# Side-chain replacements in a minibinder against a Fusibacter cAMP-binding protein

## The starting design and its pose

The starting design is a 64-residue minibinder with an N-terminal loop and two helices. Its target is a cAMP-binding protein from Fusibacter, possibly a single domain of it.

Target: MNDALRKIGSVVQFKQDDIIFFEGEPGDAIYILLSGSVIACRTSDIDGRMIVLATLNTGAVFGEMAVIHEHKRSATIIAQAPILALRIDKANFGQFIMLEPKYAINMLKTLAGRIECTRSRCGEKGC

Starting binder: SSKYRLFSPDPDMSPENLREAERLNRKFREIVDIRREGGDPEEYERRKDALFPQVAALRKRLAQ

Predicted complex (target, then binder):
């Protein structure tokens, strides 16, 4: 891992079944998954059950949408195993992008994919 | 769902942080129970709005 990244973030640990953040929390940081896996999910409006949206593996960036676009988390992130993540405060987001521009490109690719999925479904939620 | 927690117990936490973590976990459980039991959506959202700034504050403190 880039030594400059360690200066703008903190390595944090979570145990299996820990919630890294819950939907509706204020979004004040992004995370890079250093080891382990997490699931992204949301609470069903109908019956309160958890709906799994995705599984994220080592190298994934998550929590970026609340930093980029909105202040509240739009999904819940849960550790599927013991994990390590680099937590980068939103105040350091610009530095993060300057140090690792490949992540900005990857985030753009992800957003572009969501747009194409939405257009294919004619406004249906999620893909 | 009932197995998920905002904070794991950790023997390295200060007693103050451990007490706060346990309190926040309990409040979170109450909120989850509202949704699972078909409770009032406005009550659910109101409790989340009250709880989550405190959760964010403890998460930031623990990350230092």
């Amino acid at each position: 891992m880039n030594d400059a990244l360690r200066k703008i973030g903190s390595v944090v640990q979570f145990k299996q079944d820990d919630i890294i953040f819950f939907e509706g929390e204020p979004g004040d940081a992004i995370y890079i998954l250093l080891s382990g896996s997490v699931i992204a999910c949301r609470t069903s409006d109908i019956d309160g059950r958890m709906i799994v949206l995705a599984t994220l593996n080592t190298g994934a960036v998550f929590g970026e949408m609340a930093v980029i676009h909105e202040h509240k988390r739009s999904a819940t992130i849960i550790a599927q195993a013991p994990i390590l993540a680099l937590r980068i405060d939103k105040a350091n987001f610009g530095q993060f992008i300057m140090l690792e521009p490949k992540y900005a490109i990857n985030m753009l690719k992800t957003l572009a994919g969501r747009i194409e999925c939405t257009r294919s479904r004619c406004g249906e939620k999620g893909c | 769902s009932s197995k998920y927690r905002l904070f794991s117990p950790d023997p390295d936490m200060s007693p103050e942080n451990l007490r706060e973590a346990e309190r926040l976990n309990r409040k979170f459980r109450e909120i989850v129970d509202i949704r699972r039991e078909g409770g009032d959506p406005e009550e659910y959202e109101r409790r989340k709005d009250a709880l989550f700034p405190q959760v964010a504050a403890l998460r930031k403190r623990l990350a230092q």

All structures and effects on binding described here are computed, not measured.

The binder's loop, from K3 to S8, lies along target K15 to I19. From helix 1, F28 rests on target I19 and F22, and R35 reaches target S44 and G48. From helix 2, F52 covers target F22, G24 and E25, while R59 forms a salt bridge with target E25. Each mutant is built on the running best, initially this design.

## The loop and the helix flanks

Mutant 1 combines R5->L and A63->R, and the predicted advantage lies heavily with the running best. Binder R5 forms a salt bridge with target D18 and hydrogen bonds to the backbone of target Q16, D17 and I19, while A63 bonds through its backbone to target S10. The mutant has no reliable pose. Leucine cannot pair with aspartate, although the added bulk at 63 may also matter.

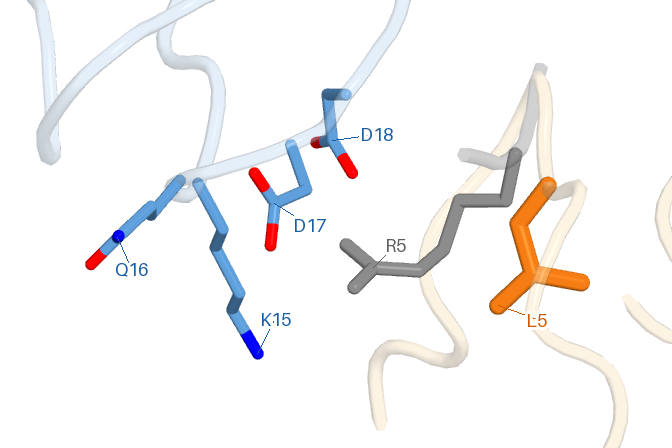
R5->L overlaid on the earlier pose near target K15 to D18, with the old side chain gray, the new one orange and target residues blue. Throughout, dashed lines are the polar contacts of just the one model drawn; the text goes by what most predictions agree on, which may be fewer bonds.

If mutant 2, R35->F with K48->N, is tested, it is expected to come out far behind. Binder R35 donates a hydrogen bond to the target S44 backbone, which a phenyl ring cannot do, and K48 only grazes target F22 and E23. With no dependable pose for the mutant, the two effects cannot be separated.

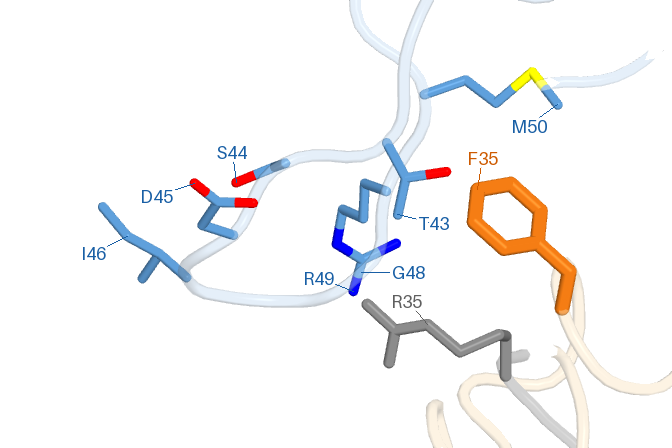
R35->F beside target T43, S44, D45 and G48.

Mutant 3 introduces S8->H and R35->E, and the computed outcome is a decline. Binder S8 lies against target K15 and hydrogen bonds to target D18. The mutant's placement is uncertain, but histidine may be too large for that niche, and glutamate at 35 would bring negative charge toward target D45.

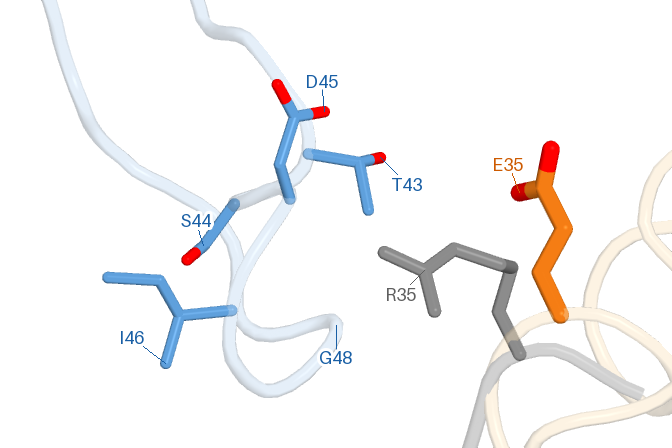
R35->E near target S44, D45 and G48.

## The helices around target F22

Mutant 4 sets K48->R against the running best, and the predicted advantage goes to the mutant. Where lysine only brushes the target, arginine packs against target F22 and hydrogen bonds to the E23 backbone. Its longer reach and flat guanidinium group plausibly allow both contacts. This evidently outweighs two lost hydrogen bonds, from binder R59 to target I19 and from binder A63 to target S10. R48 is carried forward.

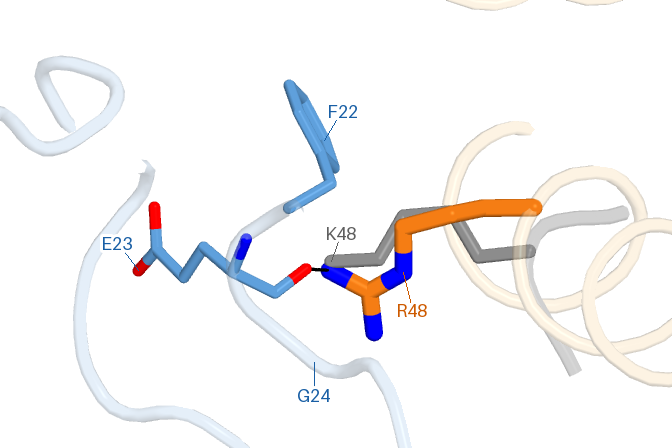
K48->R beside target F22, E23 and G24.

If mutant 5, V32->Y, is tested, it is predicted to finish far behind. Binder V32 makes only glancing contact with target F22, yet tyrosine alone is enough to leave the complex without a credible pose. A large ring here may disturb how helix 1 sits on the target.

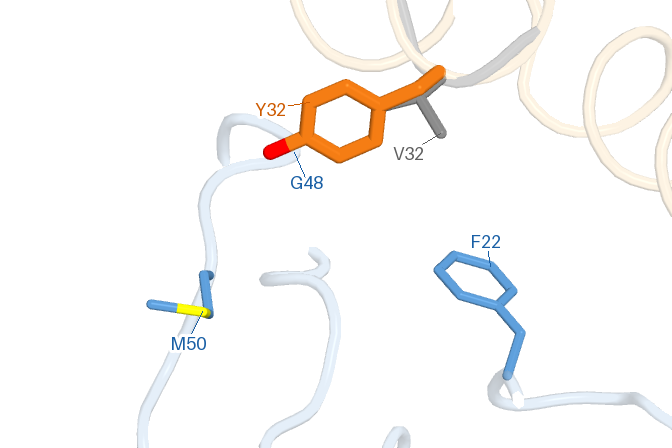
V32->Y overlaid on the earlier pose near target F22, G48 and M50.

## The loop and helix arginines, and helix 1

Mutant 6 makes the replacements R5->I and R35->H, and predicted binding falls sharply, with no convincing pose. Isoleucine cannot keep the salt bridge to target D18. Histidine, shorter than arginine, probably cannot reach the backbone of target S44 and D45, both of which R35 contacts in the running best. Either loss could be responsible.

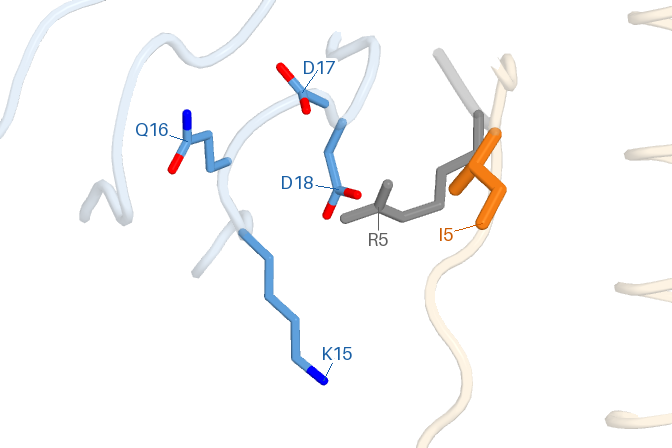
R5->I overlaid on the earlier pose beside target Q16, D17 and D18.

In mutant 7, V32->Y with A50->E, the calculation strongly favors the running best. Binder A50 has no persistent target contact, and the mutant cannot be placed with confidence. Y32 has this effect alone, so the result says little about E50.

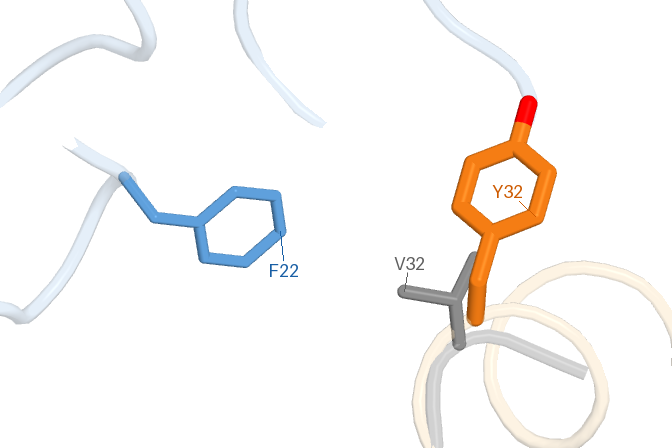
V32->Y overlaid on the earlier pose next to target F22.

If mutant 8, P9->N with V32->Y, is tested, it is expected to trail by a wide margin. Binder P9 makes a backbone hydrogen bond to target K15, whose fate is unknown because the pose is unresolved. Y32 again suffices to explain the result.

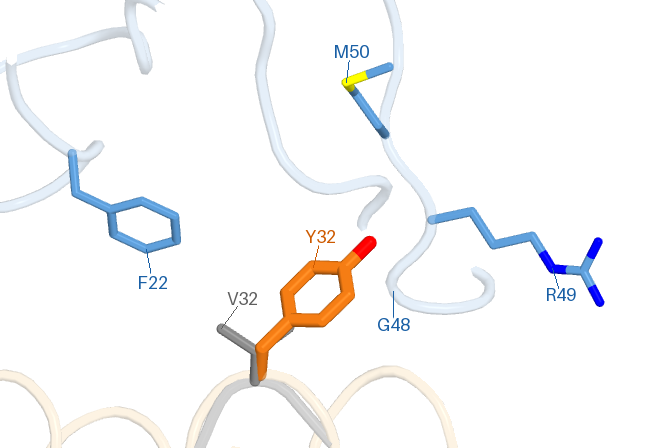
V32->Y overlaid on the earlier pose near target F22, G48, R49 and M50.

Mutant 9 brings in R35->V and R59->I, and the modelled outcome is a steep decline with no settled pose. Binder R59 pairs with target E25 and bonds to the I20 backbone, while R35 bonds to the backbone of target S44 and D45. Short, branched hydrocarbons supply neither charge nor hydrogen-bond donors, so both helices probably lose an anchor.

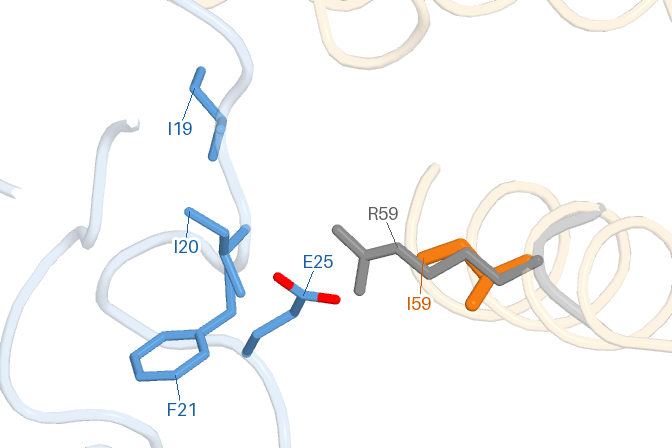
R59->I overlaid on the earlier pose near target I19, I20, F21 and E25.

For mutant 10, R5->V with S8->Q, the running best holds a large predicted advantage. Both original side chains engage target D18. Valine removes the salt bridge, and glutamine may be too long to reproduce serine's hydrogen bond. No reliable pose is available to show which matters more.

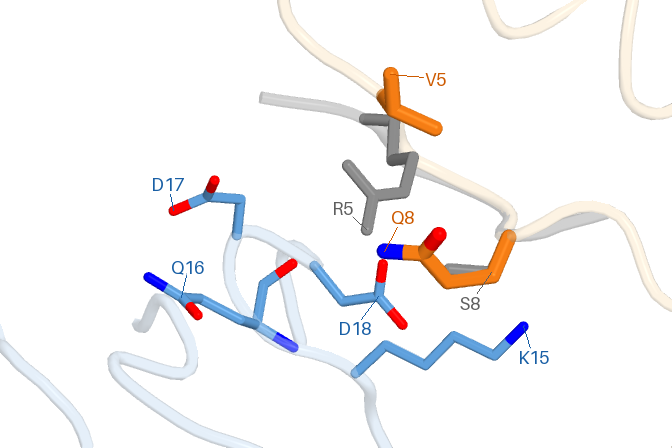
R5->V and S8->Q overlaid on the earlier pose along target K15 to D18.

## The N-terminus and the face of helix 2

If mutant 11, S2->F with F52->L, is tested, it is predicted to come out ahead. Binder S2 has no lasting contact, whereas F2 packs on target M50, a good hydrophobic partner for an aromatic ring. L52 keeps the contacts with target F22, G24 and E25 but gives up P26, which binder A56 now touches. Binder R5 regains packing on target D18, and R59 its bond to target I19. Binder Y4, P9 and R48 lose contacts with target M50, K15 and F22, respectively. Neither replacement can be credited alone, and both are carried forward.

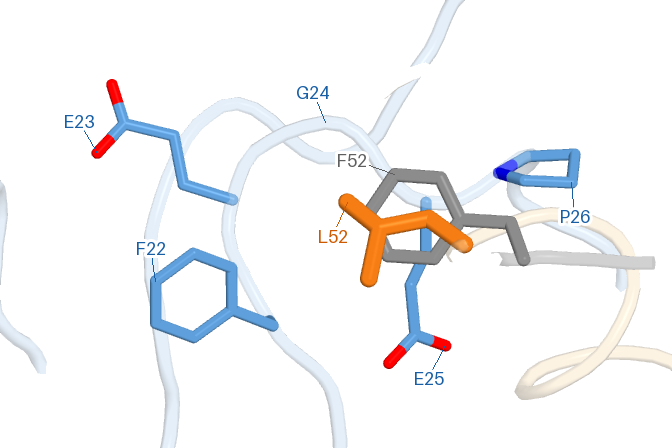
F52->L against target F22, G24, E25 and P26.

Mutant 12 carries only R5->E, and the computed outcome is a large decline with no trustworthy pose. Glutamate replaces the partner of target D18 with a like charge, next to target D17 as well. Backbone hydrogen bonds remain chemically possible, so the arginine side chain itself appears essential, consistent with the leucine, isoleucine and valine mutants.

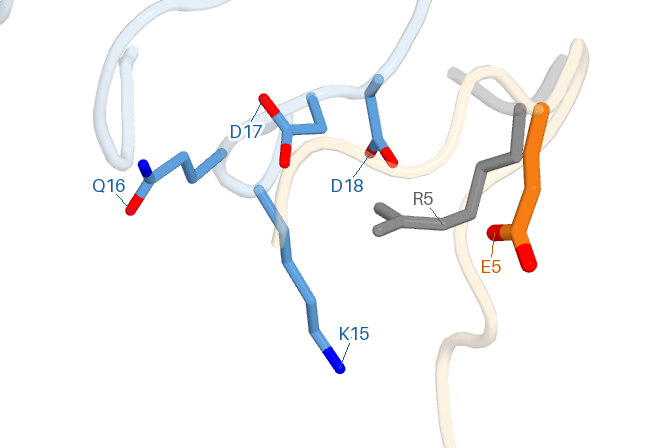
R5->E overlaid on the earlier pose beside target Q16, D17 and D18.

With mutant 13, P53->V and R59->I, the prediction goes heavily to the running best. Binder P53 rests on target P26, and R59 bonds to the backbone of target I19 and I20 while pairing with E25. The mutant's position is undetermined. Losing those polar contacts is a likely cause, but I59 again appears with a second replacement.

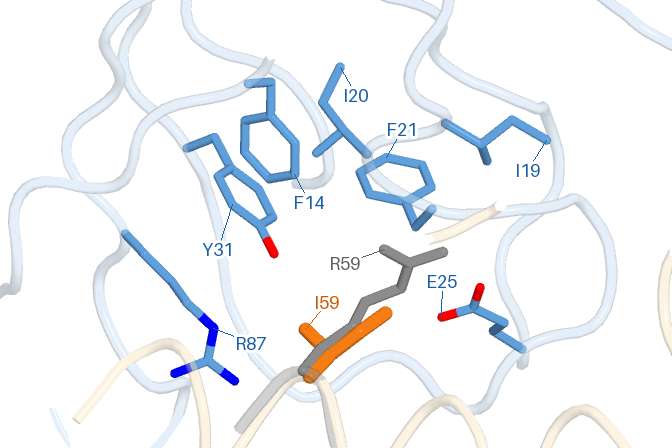
R59->I overlaid on the earlier pose near target I19, I20, E25 and R87.

## The hydrophobic center and its periphery

If mutant 14, F28->W with R35->Y, is tested, it is expected to fall far behind. Binder F28 fits against target I19 and F22, where tryptophan may be too bulky. Tyrosine at 35 lacks arginine's charge and flexibility and may miss the target S44 backbone. These remain inferences, since no firm pose emerges.

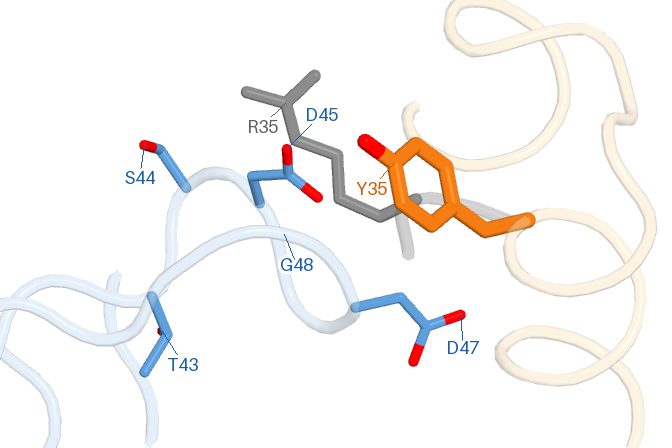
R35->Y near target T43, S44, D45 and G48.

Mutant 15 introduces L52->N and K60->M, and predicted binding drops steeply, leaving the pose in doubt. Asparagine puts a polar amide where leucine covers target F22, G24 and E25. Methionine cannot keep the salt bridge that binder K60, lying against target R87, makes with target D89. Both changes could contribute.

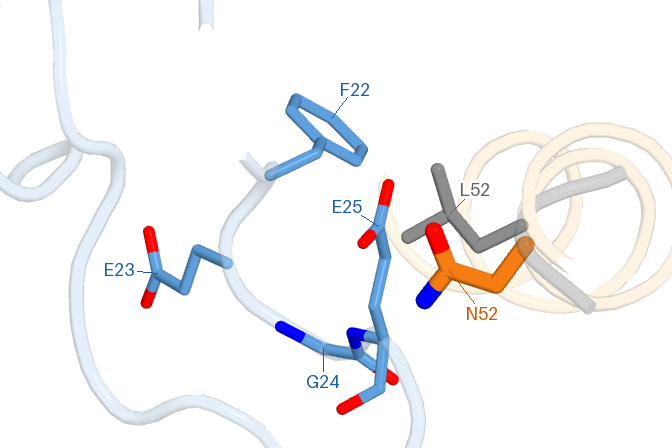
L52->N beside target F22, E23, G24 and E25.

Mutant 16 pairs P9->N with A50->E, and the predicted advantage is the mutant's. Binder N9, like P9, only skims target K15, and position 50 still has no stable contact. Elsewhere, binder R35 gains a salt bridge with target D45, but the contacts do not explain how the replacements bring this about. Both are carried forward, and their success here suggests that Y32 was the liability in mutants 7 and 8.

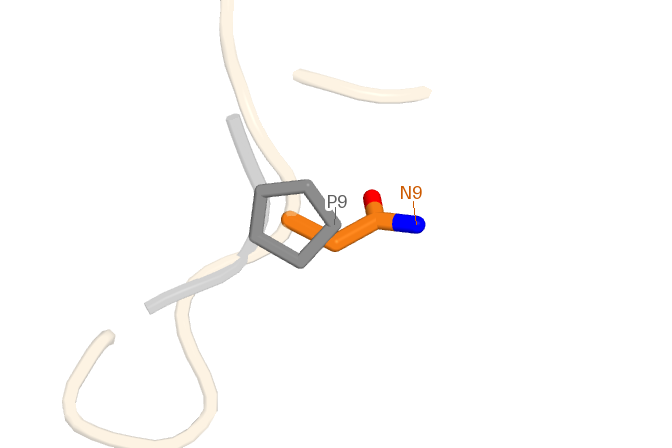
P9->N, with no target residue close enough to be drawn.

If mutant 17, V32->Y with L52->F, is tested, it is predicted to land far behind. Unlike V32, binder Y32 packs on target F22 and T43 and hydrogen bonds to the G48 backbone. F52 touches the same target residues as L52. Binder D49 gains a salt bridge with target K72, while A56 loses target P26. These contacts do not account for the decline. Y32 is the likelier cause given its earlier results, and added contacts evidently need not improve a design.

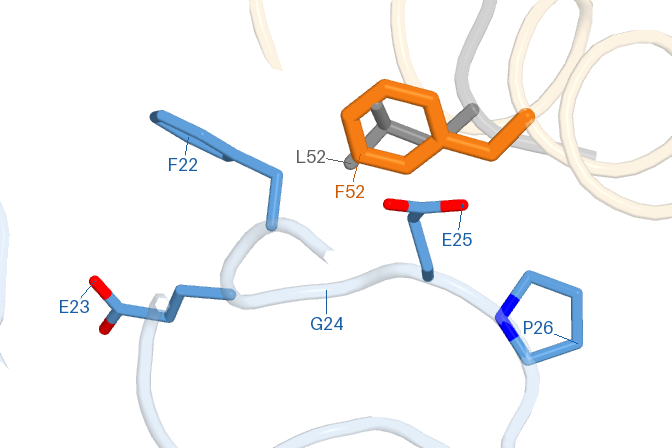
L52->F against target F22, G24, E25 and P26.

## The resulting interface

The best design overall is mutant 16, which carries S2->F, P9->N, K48->R, A50->E and F52->L. It has a confidently modelled interface and is predicted to bind far better than the start.

Final binder: SFKYRLFSNDPDMSPENLREAERLNRKFREIVDIRREGGDPEEYERRRDELLPQVAALRKRLAQ

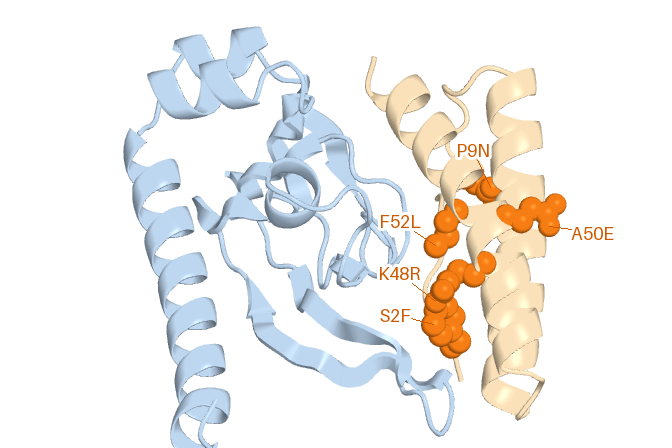
The final complex, with the target pale blue, the binder pale orange and side chains that differ from the start as orange spheres.

The predictions favor a binder loop that pairs backbone to backbone with target D17 and I19, with arginine at 5 and a small hydrogen-bonding serine at 8 engaging target D18. On the helices they favor R35 near target D45, R59 at target E25 and the neighboring backbone, and K60 at target D89, although these were only replaced in combinations. Arginine is preferred to lysine at 48.

Between these polar anchors, the favored side chains are hydrophobic and moderate in size: F28 on target I19 and F22, and L52 on target F22, G24 and E25, accompanied by F2 on target M50. The predictions argue most directly against an acid at binder position 5 and tyrosine at 32. Less directly, they discourage removing the arginines at 5, 35 or 59, enlarging F28, or making position 52 polar.